# Designing a helical minibinder against a DUF1493 family protein

The target, a DUF1493 family protein from Enterobacteriaceae, posed a problem of mixed chemistry. Its largely helical site set aliphatic and aromatic side chains among acidic ones, and a binder had to cover the nonpolar surface without stranding polar groups away from water.

Target sequence: MAFLTYDTRLFHDLHLFGDTAEDVLEILQREFNVDMSPFQFNKYFPAEFSKDVKYIDKLNTLLFFKLDILASKYFTSIKKKVDEIYGNYHPLTLGMIEMSIMEKKWVSPIK

The starting design was a 68-residue minibinder with three helices: EEERRARRFFDDEDGLRYLLEFLKTLYRAAAKRLLKGGKNPPQMMRILSQLYPMIYPLKARLRERESR

The two are predicted to dock like this:
């Protein structure tokens, strides 16, 4: 089925954080002229140098080097922690991106 | 509900154009970070692997609609 939906999440599904999350903001501001002044970064993305980022970086490294198979207990432990971390951040979806582009202003749906 | 939103998402031509340009621009930015020997290649590879298969269906969908 379509893996691309309005509900596809930038942090949770596309693994954007840090510099690439800042790229999202820059693209919206400069390429699409979206007023990002209402945007609250830490609602959607972990703070740089936080322990949350350290765990996600570990997971990414394990996947990059295919160590999820060779160190399965360690990988499972790290993945469980990362899954818990993802629960602490509000989804930022492609639907929100599209809506903000069309409105020319960041539209923050508060559940 | 998600399936219903997915169908509407792909039927909205103006929204698809904006999202395609957004995703292509984001892809280029991530690719530059990887190619320039930037920080965090594991993250960049993960991002690019997700974005690449999203871009092709959008391009195909838009070409199909423009042909109608």
């Amino acid at each position: 089925m379509a893996f691309l939906t309005y509900d596809t999440r930038l942090f949770h599904d596309l693994h954007l954080f840090g510099d690439t999350a800042e790229d999202v903001l820059e693209i919206l501001q400069r390429e699409f002229n979206v007023d990002m002044s209402p945007f609250q970064f830490n609602k959607y993305f972990p703070a740089e140098f936080s322990k949350d980022v350290k765990y996600i970086d570990k997971l990414n490294t394990l996947l990059f080097f295919k160590l999820d198979i060779l160190a399965s207990k360690y990988f499972t432990s790290i993945k469980k922690k990362v899954d818990e971390i993802y629960g602490n951040y509000h989804p930022l979806t492609l639907g929100m991106i599209e809506m903000s582009i069309m409105e020319k202003k960041w539209v923050s749906p508060i559940k | 509900e998600e399936e219903r939103r997915a169908r509407r998402f792909f039927d909205d031509e103006d929204g698809l154009r904006y999202l395609l340009e957004f995703l292509k621009t984001l892809y280029r930015a991530a690719a530059k970070r990887l190619l320039k020997g930037g920080k965090n290649p594991p993250q960049m590879m993960r991002i690019l692997s997700q974005l690449y298969p999203m871009i092709y269906p959008l391009k195909a969908r838009l070409r199909e609609r423009e042909s109608r």

No binding was measured, and every structure and outcome below came from computational prediction. Each variant was compared with the parent, the best design up to that point. Residues belong to the binder unless identified as the target's.

## Helix 3 and the N-terminal helix

The first replacement was R46->L, at a helix 3 arginine that hydrogen-bonded to target H15 and N60 and packed against target H15 and L63. Once it was made, the binder was predicted to bind more loosely. Leucine kept only the packing on target H15, probably because it lacked both the reach and the hydrogen-bond donors of arginine.

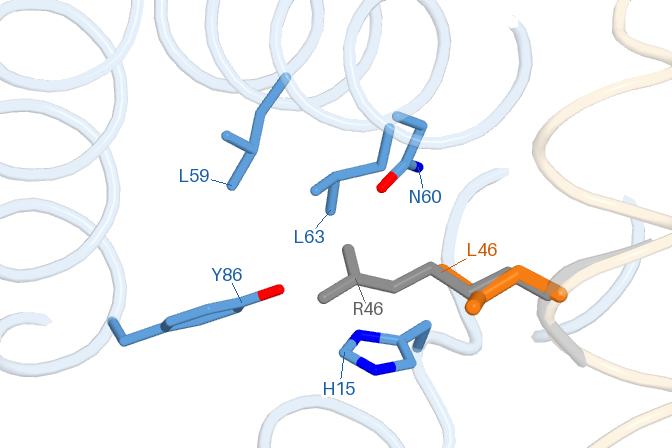
R46->L near target H15, N60 and L63, with the old side chain gray, the new one orange and target residues blue. Dashes in these pictures mark polar contacts in a single prediction; a bond that most other predictions lack is treated as absent in the text.

In helix 1, R5->Y replaced an arginine that formed a salt bridge with target D7. With tyrosine introduced, the predicted affinity held steady. The ring only grazed target Y6, suggesting that the salt bridge had contributed little. The parent was retained.

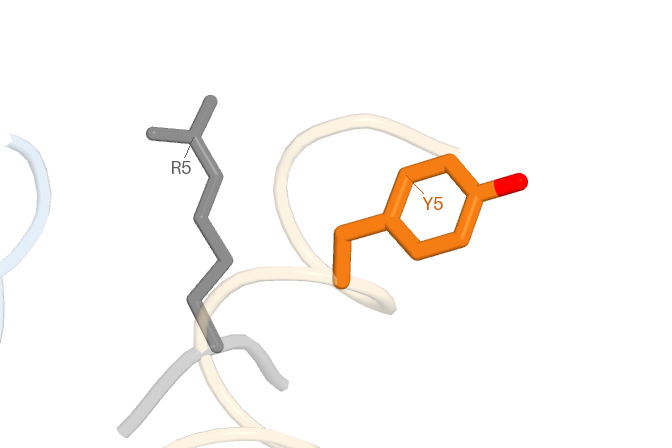
R5->Y, with the parent overlaid on the variant's pose and no target residue close enough to draw.

M45->R changed a helix 3 methionine that lay against target F64. In this variant, the binder's modelled hold was weaker. Arginine still packed on that ring, and Q50 gained contact with target L14, but R46 lost target L63. A second positive charge beside R46 may have suited this nonpolar patch poorly.

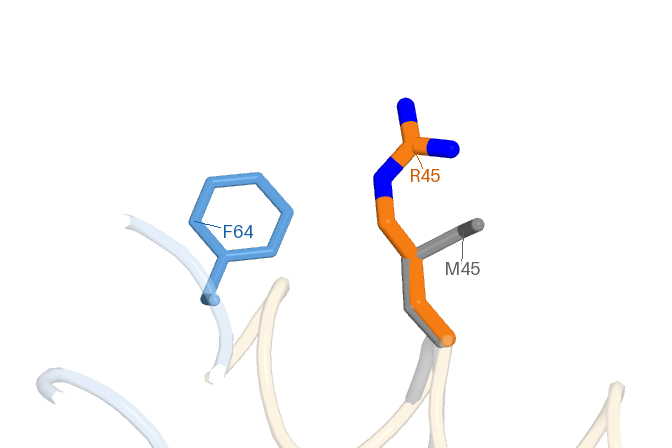
M45->R beside target F64.

P41->S, Q43->W and L51->R came together in helix 3. P41 and L51 had brushed target F64 and L14, respectively, while Q43 packed on target F17 and hydrogen-bonded to target T20 and the backbone of target H15 and F17. There was reason to expect much weaker binding from this combination. No reliable pose emerged. Disruption of the Q43 hydrogen bonds was a plausible cause, although no replacement was tested alone.

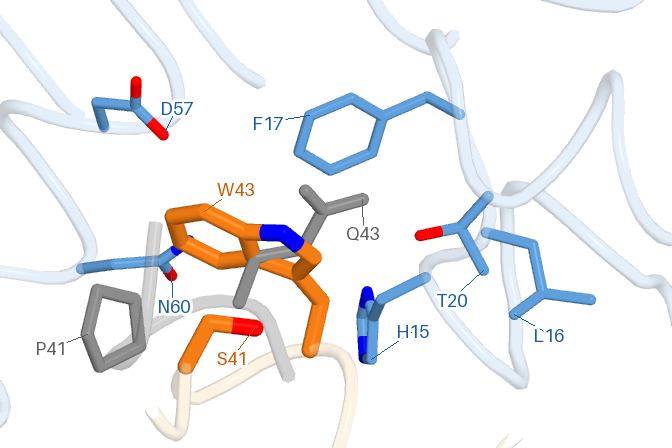
Q43->W and P41->S with target H15, F17, T20, D57 and N60.

## Helix 1 and the target's N-terminal loop

The next variant combined F9->P, F10->W and M45->R. F9 had rested on target L4 and Y6, F10 had no consistent contact, and M45 lay on target F64. With all three in place, the binder was computed to bind more loosely. W10 reached target L4, but P9 and R45 made no lasting contact. Proline may have disturbed helix 1, though M45->R had already been unfavorable alone.

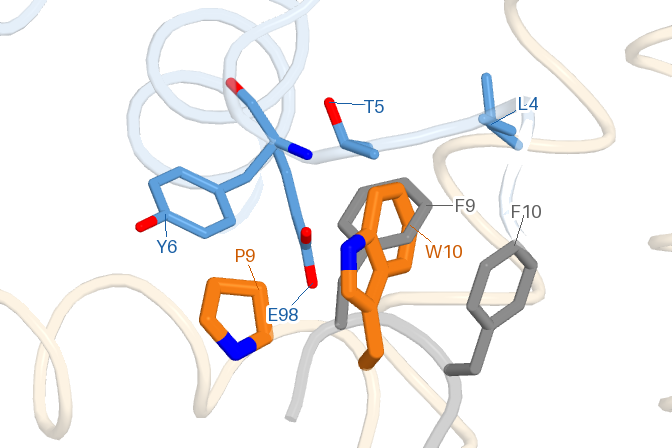
F9->P and F10->W near target L4, T5 and Y6, with the parent overlaid.

E3->I replaced a helix 1 glutamate that had no stable partner on the target. With isoleucine introduced, the computed affinity stayed about level. It skimmed target F3, while L23 gained target L94, Q50 and L51 gained target L14, and M54 and L58 lost target L4. These shifts may have cancelled out, and the parent stood.

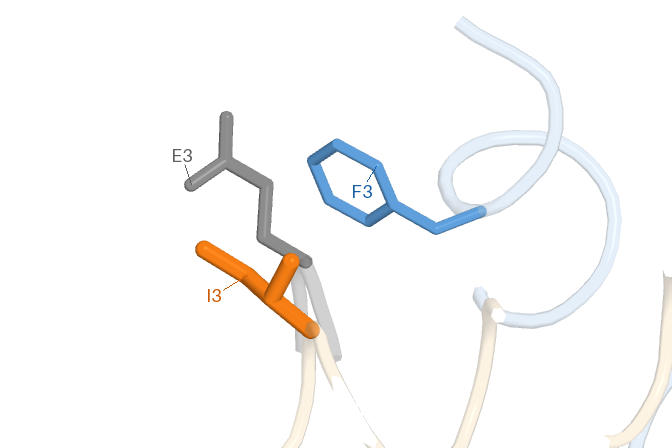
E3->I near target F3, with the parent overlaid.

G15->D, R46->M and M54->L were made together. G15, in helix 2, had lightly touched target E98, R46 hydrogen-bonded to target H15 and N60, and M54, in helix 3, packed on target L4, T8 and L14. The variant's predicted hold was weaker. D15 put a negative charge against target E98, M46 kept packing but no hydrogen bonds, and L54 lost target T8. Any could have contributed, though the lost hydrogen bonds echoed R46->L.

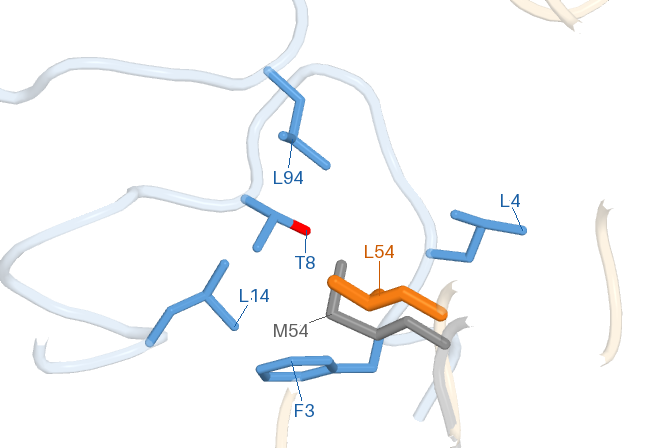
M54->L among target L4, T8 and L14.

E2->K reversed a helix 1 charge that sat near the like-charged target D7. It was expected to make binding neither stronger nor weaker. K2 found no regular partner, although salt bridges appeared from R5 to target E103 and from K39 to target D19. The repulsion had presumably been minor, and the replacement was not kept.

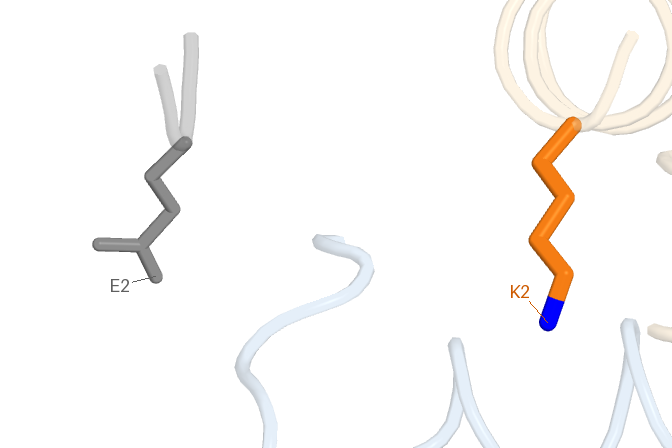
E2->K, with the parent overlaid and no target residue within drawing range.

R5->L returned to the arginine that paired with target D7. With this replacement, the binder was predicted to bind about as before. Leucine made no persistent contact, F9 lost target Y6 and M54 lost target L4. Like the tyrosine variant, it suggested a dispensable salt bridge, and the parent was unchanged.

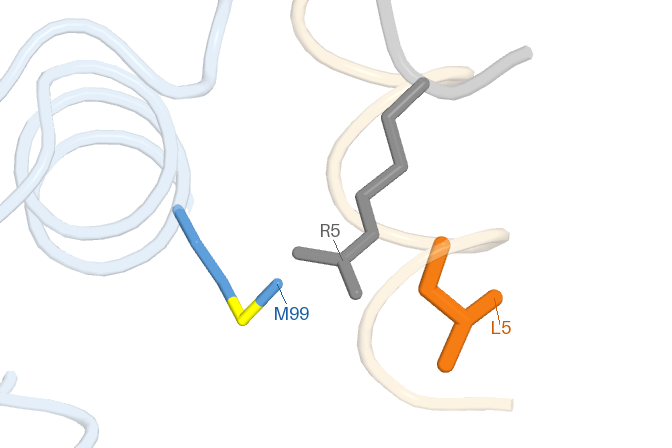
R5->L with target M99 and the parent overlaid.

F10->W was then made alone, at the helix 1 phenylalanine that lacked a consistent contact. With tryptophan introduced, the predicted affinity rose, and this variant became the parent. The larger ring packed on target L4, probably bridging a gap that phenylalanine could not, and Q50 gained a hydrogen bond to the backbone of target A2. The earlier loss with F9->P and M45->R therefore probably came from those companions.

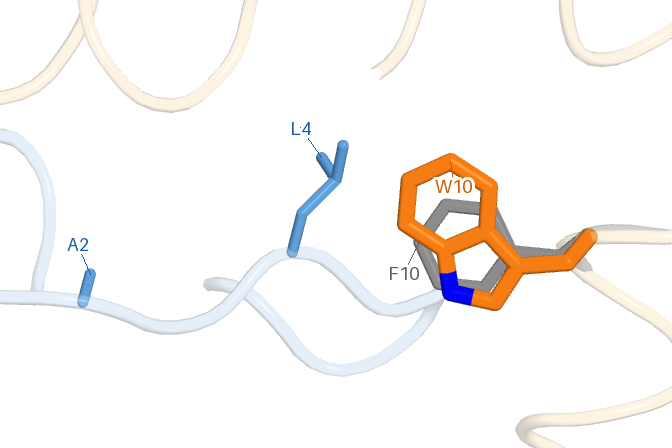
F10->W beside target A2 and L4.

## The connecting loops and helices 2 and 3

N40->F replaced an asparagine in the loop before helix 3 that hydrogen-bonded to target D57. In this variant, the modelled hold was far weaker. Phenylalanine found no lasting contact, P42 lost target N60 and T61, and L19 lost target L94. The hydrogen bond, which phenylalanine cannot supply, may have positioned the start of helix 3.

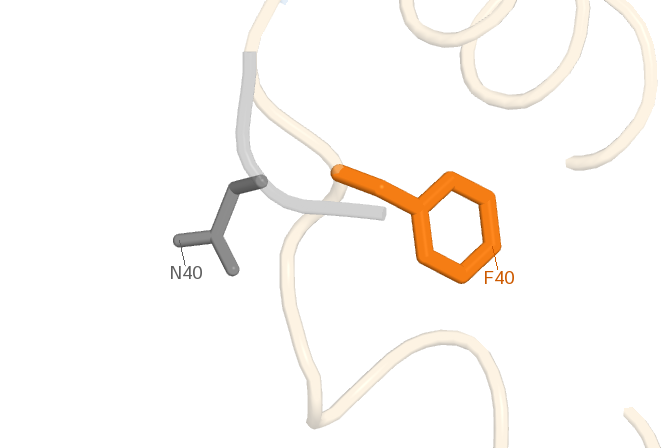
N40->F, with the parent overlaid and no target residue near enough to show.

Q50->W changed the helix 3 glutamine that hydrogen-bonded to the backbone of target A2. There was reason to expect that it made binding much weaker. Tryptophan instead hydrogen-bonded to the backbone of target L14 and packed on target L14 and L16, while I47 lost target H15, P53 lost target M1 and Y18 lost target F32. The bulky ring may have made its contacts by displacing its neighbors.

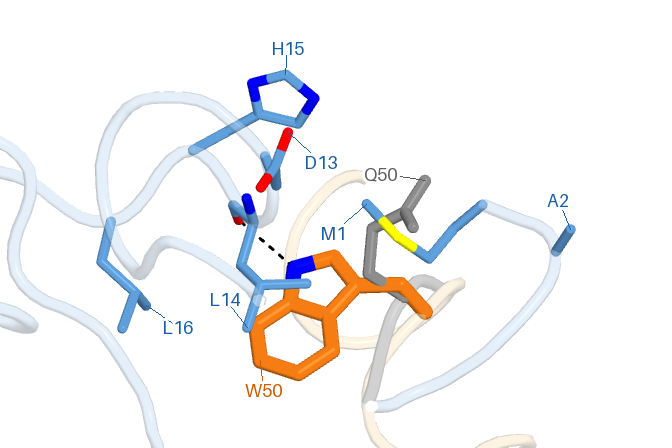
Q50->W among target M1, A2, L14 and L16.

In the loop after helix 1, D12->Y replaced an aspartate that hydrogen-bonded to target Y6 and lay near the acidic target E98. Once the replacement was made, the binder was predicted to bind more loosely. Tyrosine packed on target Y6 without the hydrogen bond, F9 lost target L4 and T5, and R5 lost its salt bridge. Unsettling helix 1 apparently cost more than removing the repulsion gained.

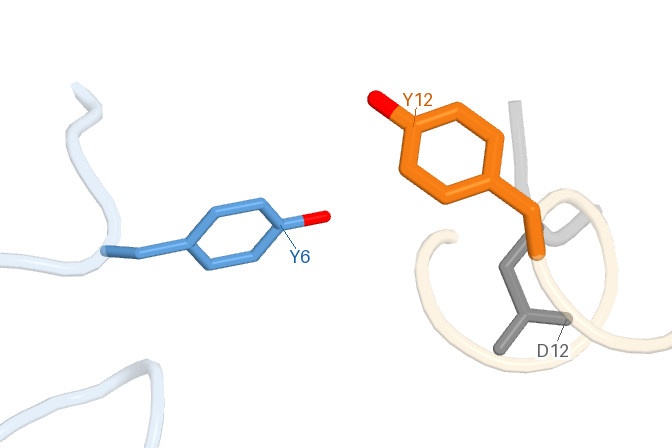
D12->Y beside target Y6, with the parent overlaid.

Y18->T, T25->L and N40->H formed one variant. In helix 2, Y18 had covered target F32, I101 and M102, and T25 touched target I27; N40 hydrogen-bonded to target D57. With these introduced, the computed affinity held steady, and none was kept. T18 retained only target I101, while L25 added target E31 and F32, perhaps in compensation. Histidine, unlike phenylalanine, preserved the hydrogen bond to target D57.

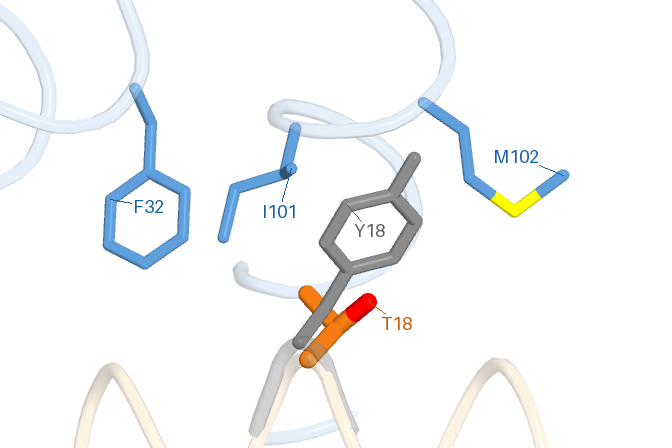
Y18->T near target F32, I101 and M102.

I47->R replaced a helix 3 isoleucine nestled against target H15, L16 and T20. The variant's predicted hold was far weaker. Arginine hydrogen-bonded to target T20 and the backbone of target F17 but left target H15, while L26 lost target L16 and P42 lost target N60. The new bonds probably could not repay the cost of confining a long, charged side chain there.

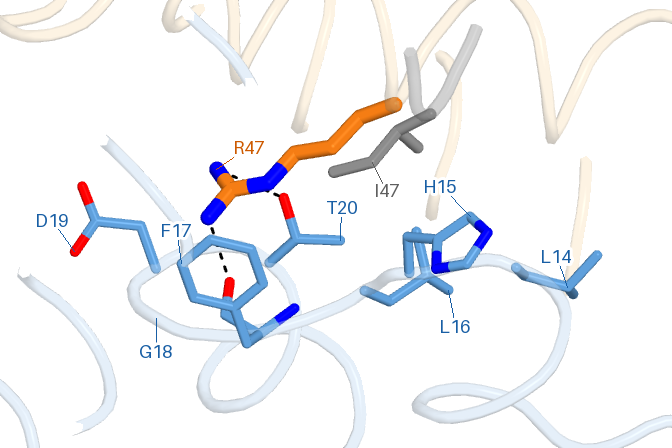
I47->R among target H15, L16, F17 and T20.

## The edges of the site

E21->K, A29->R and K39->R were introduced together. In helix 2, E21 and A29 had only grazed target F32 and D23, respectively, and K39, in the following loop, had no stable contact. The combination was expected to make binding stronger, and it became the parent. K21 formed a salt bridge with target E31 and packed on target F32. R29 paired with target D23 and E26 and lay against target I27, while R39 brushed target E48. Better charge complementarity was the likely reason, but no single replacement could be credited.

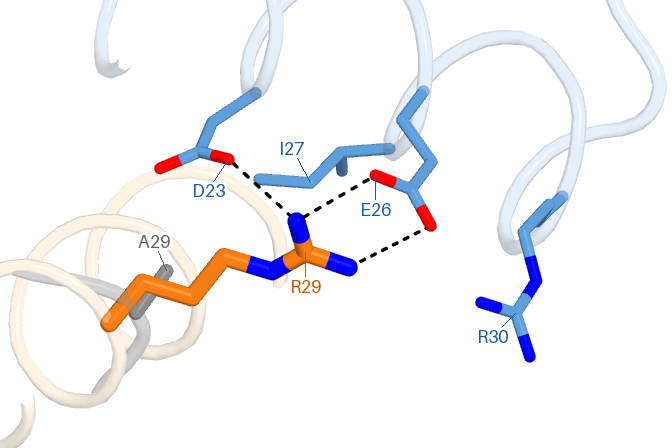
A29->R near target D23, E26 and I27.

P57->Q replaced a helix 3 proline with no regular target contact. Once this variant was adopted as the parent, the binder was predicted to bind more tightly. Glutamine only skimmed target M1 and L4, but Q50 gained packing on target M1 and M54 on target A2. Such light contacts hardly explained the gain; removing proline may have let the helix settle better.

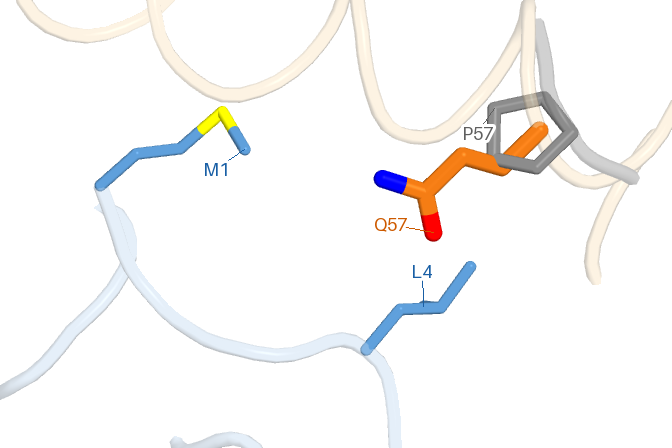
P57->Q near target M1 and L4.

## The interface as a whole

The best design carried F10->W, E21->K, A29->R, K39->R and P57->Q. It was predicted to bind far better than the starting design, with a confidently modelled interface.

Final sequence: EEERRARRFWDDEDGLRYLLKFLKTLYRRAAKRLLKGGRNPPQMMRILSQLYPMIYQLKARLRERESR

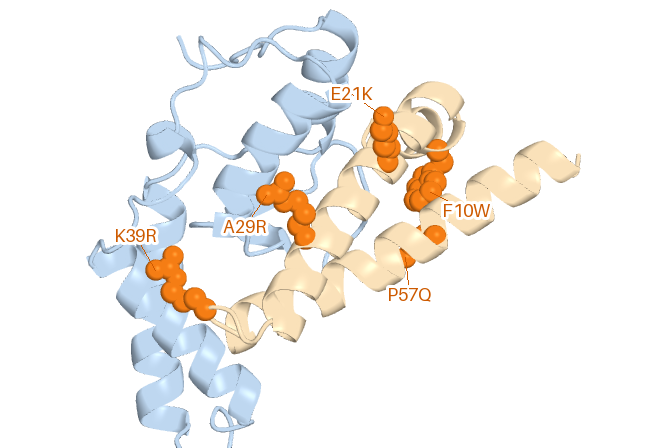
The final complex, with the target pale blue, the binder pale orange and side chains that differ from the start shown as orange spheres.

The predictions favored nonpolar side chains over the target's nonpolar patches: F9 and W10 on target L4, M45 on target F64 and a compact I47 against target L16. L19, F22 and L26 covered the surface around target V24, I27 and I97, although they were never varied.

They also favored hydrogen bonding from position 40 to target D57, R46 to target H15 and N60, Q50 to the target backbone and D12 to target Y6, and probably from Q43 too. Basic residues at 21, 29 and 39 suited the acidic rim as a group, and glutamine was preferred to proline at 57. Positions 2, 3 and 5 tolerated the changes tried. The predictions counted against aromatic rings at 12, 40 and 50, leucine at 46, and arginine at 45 or 47, even where these made new contacts.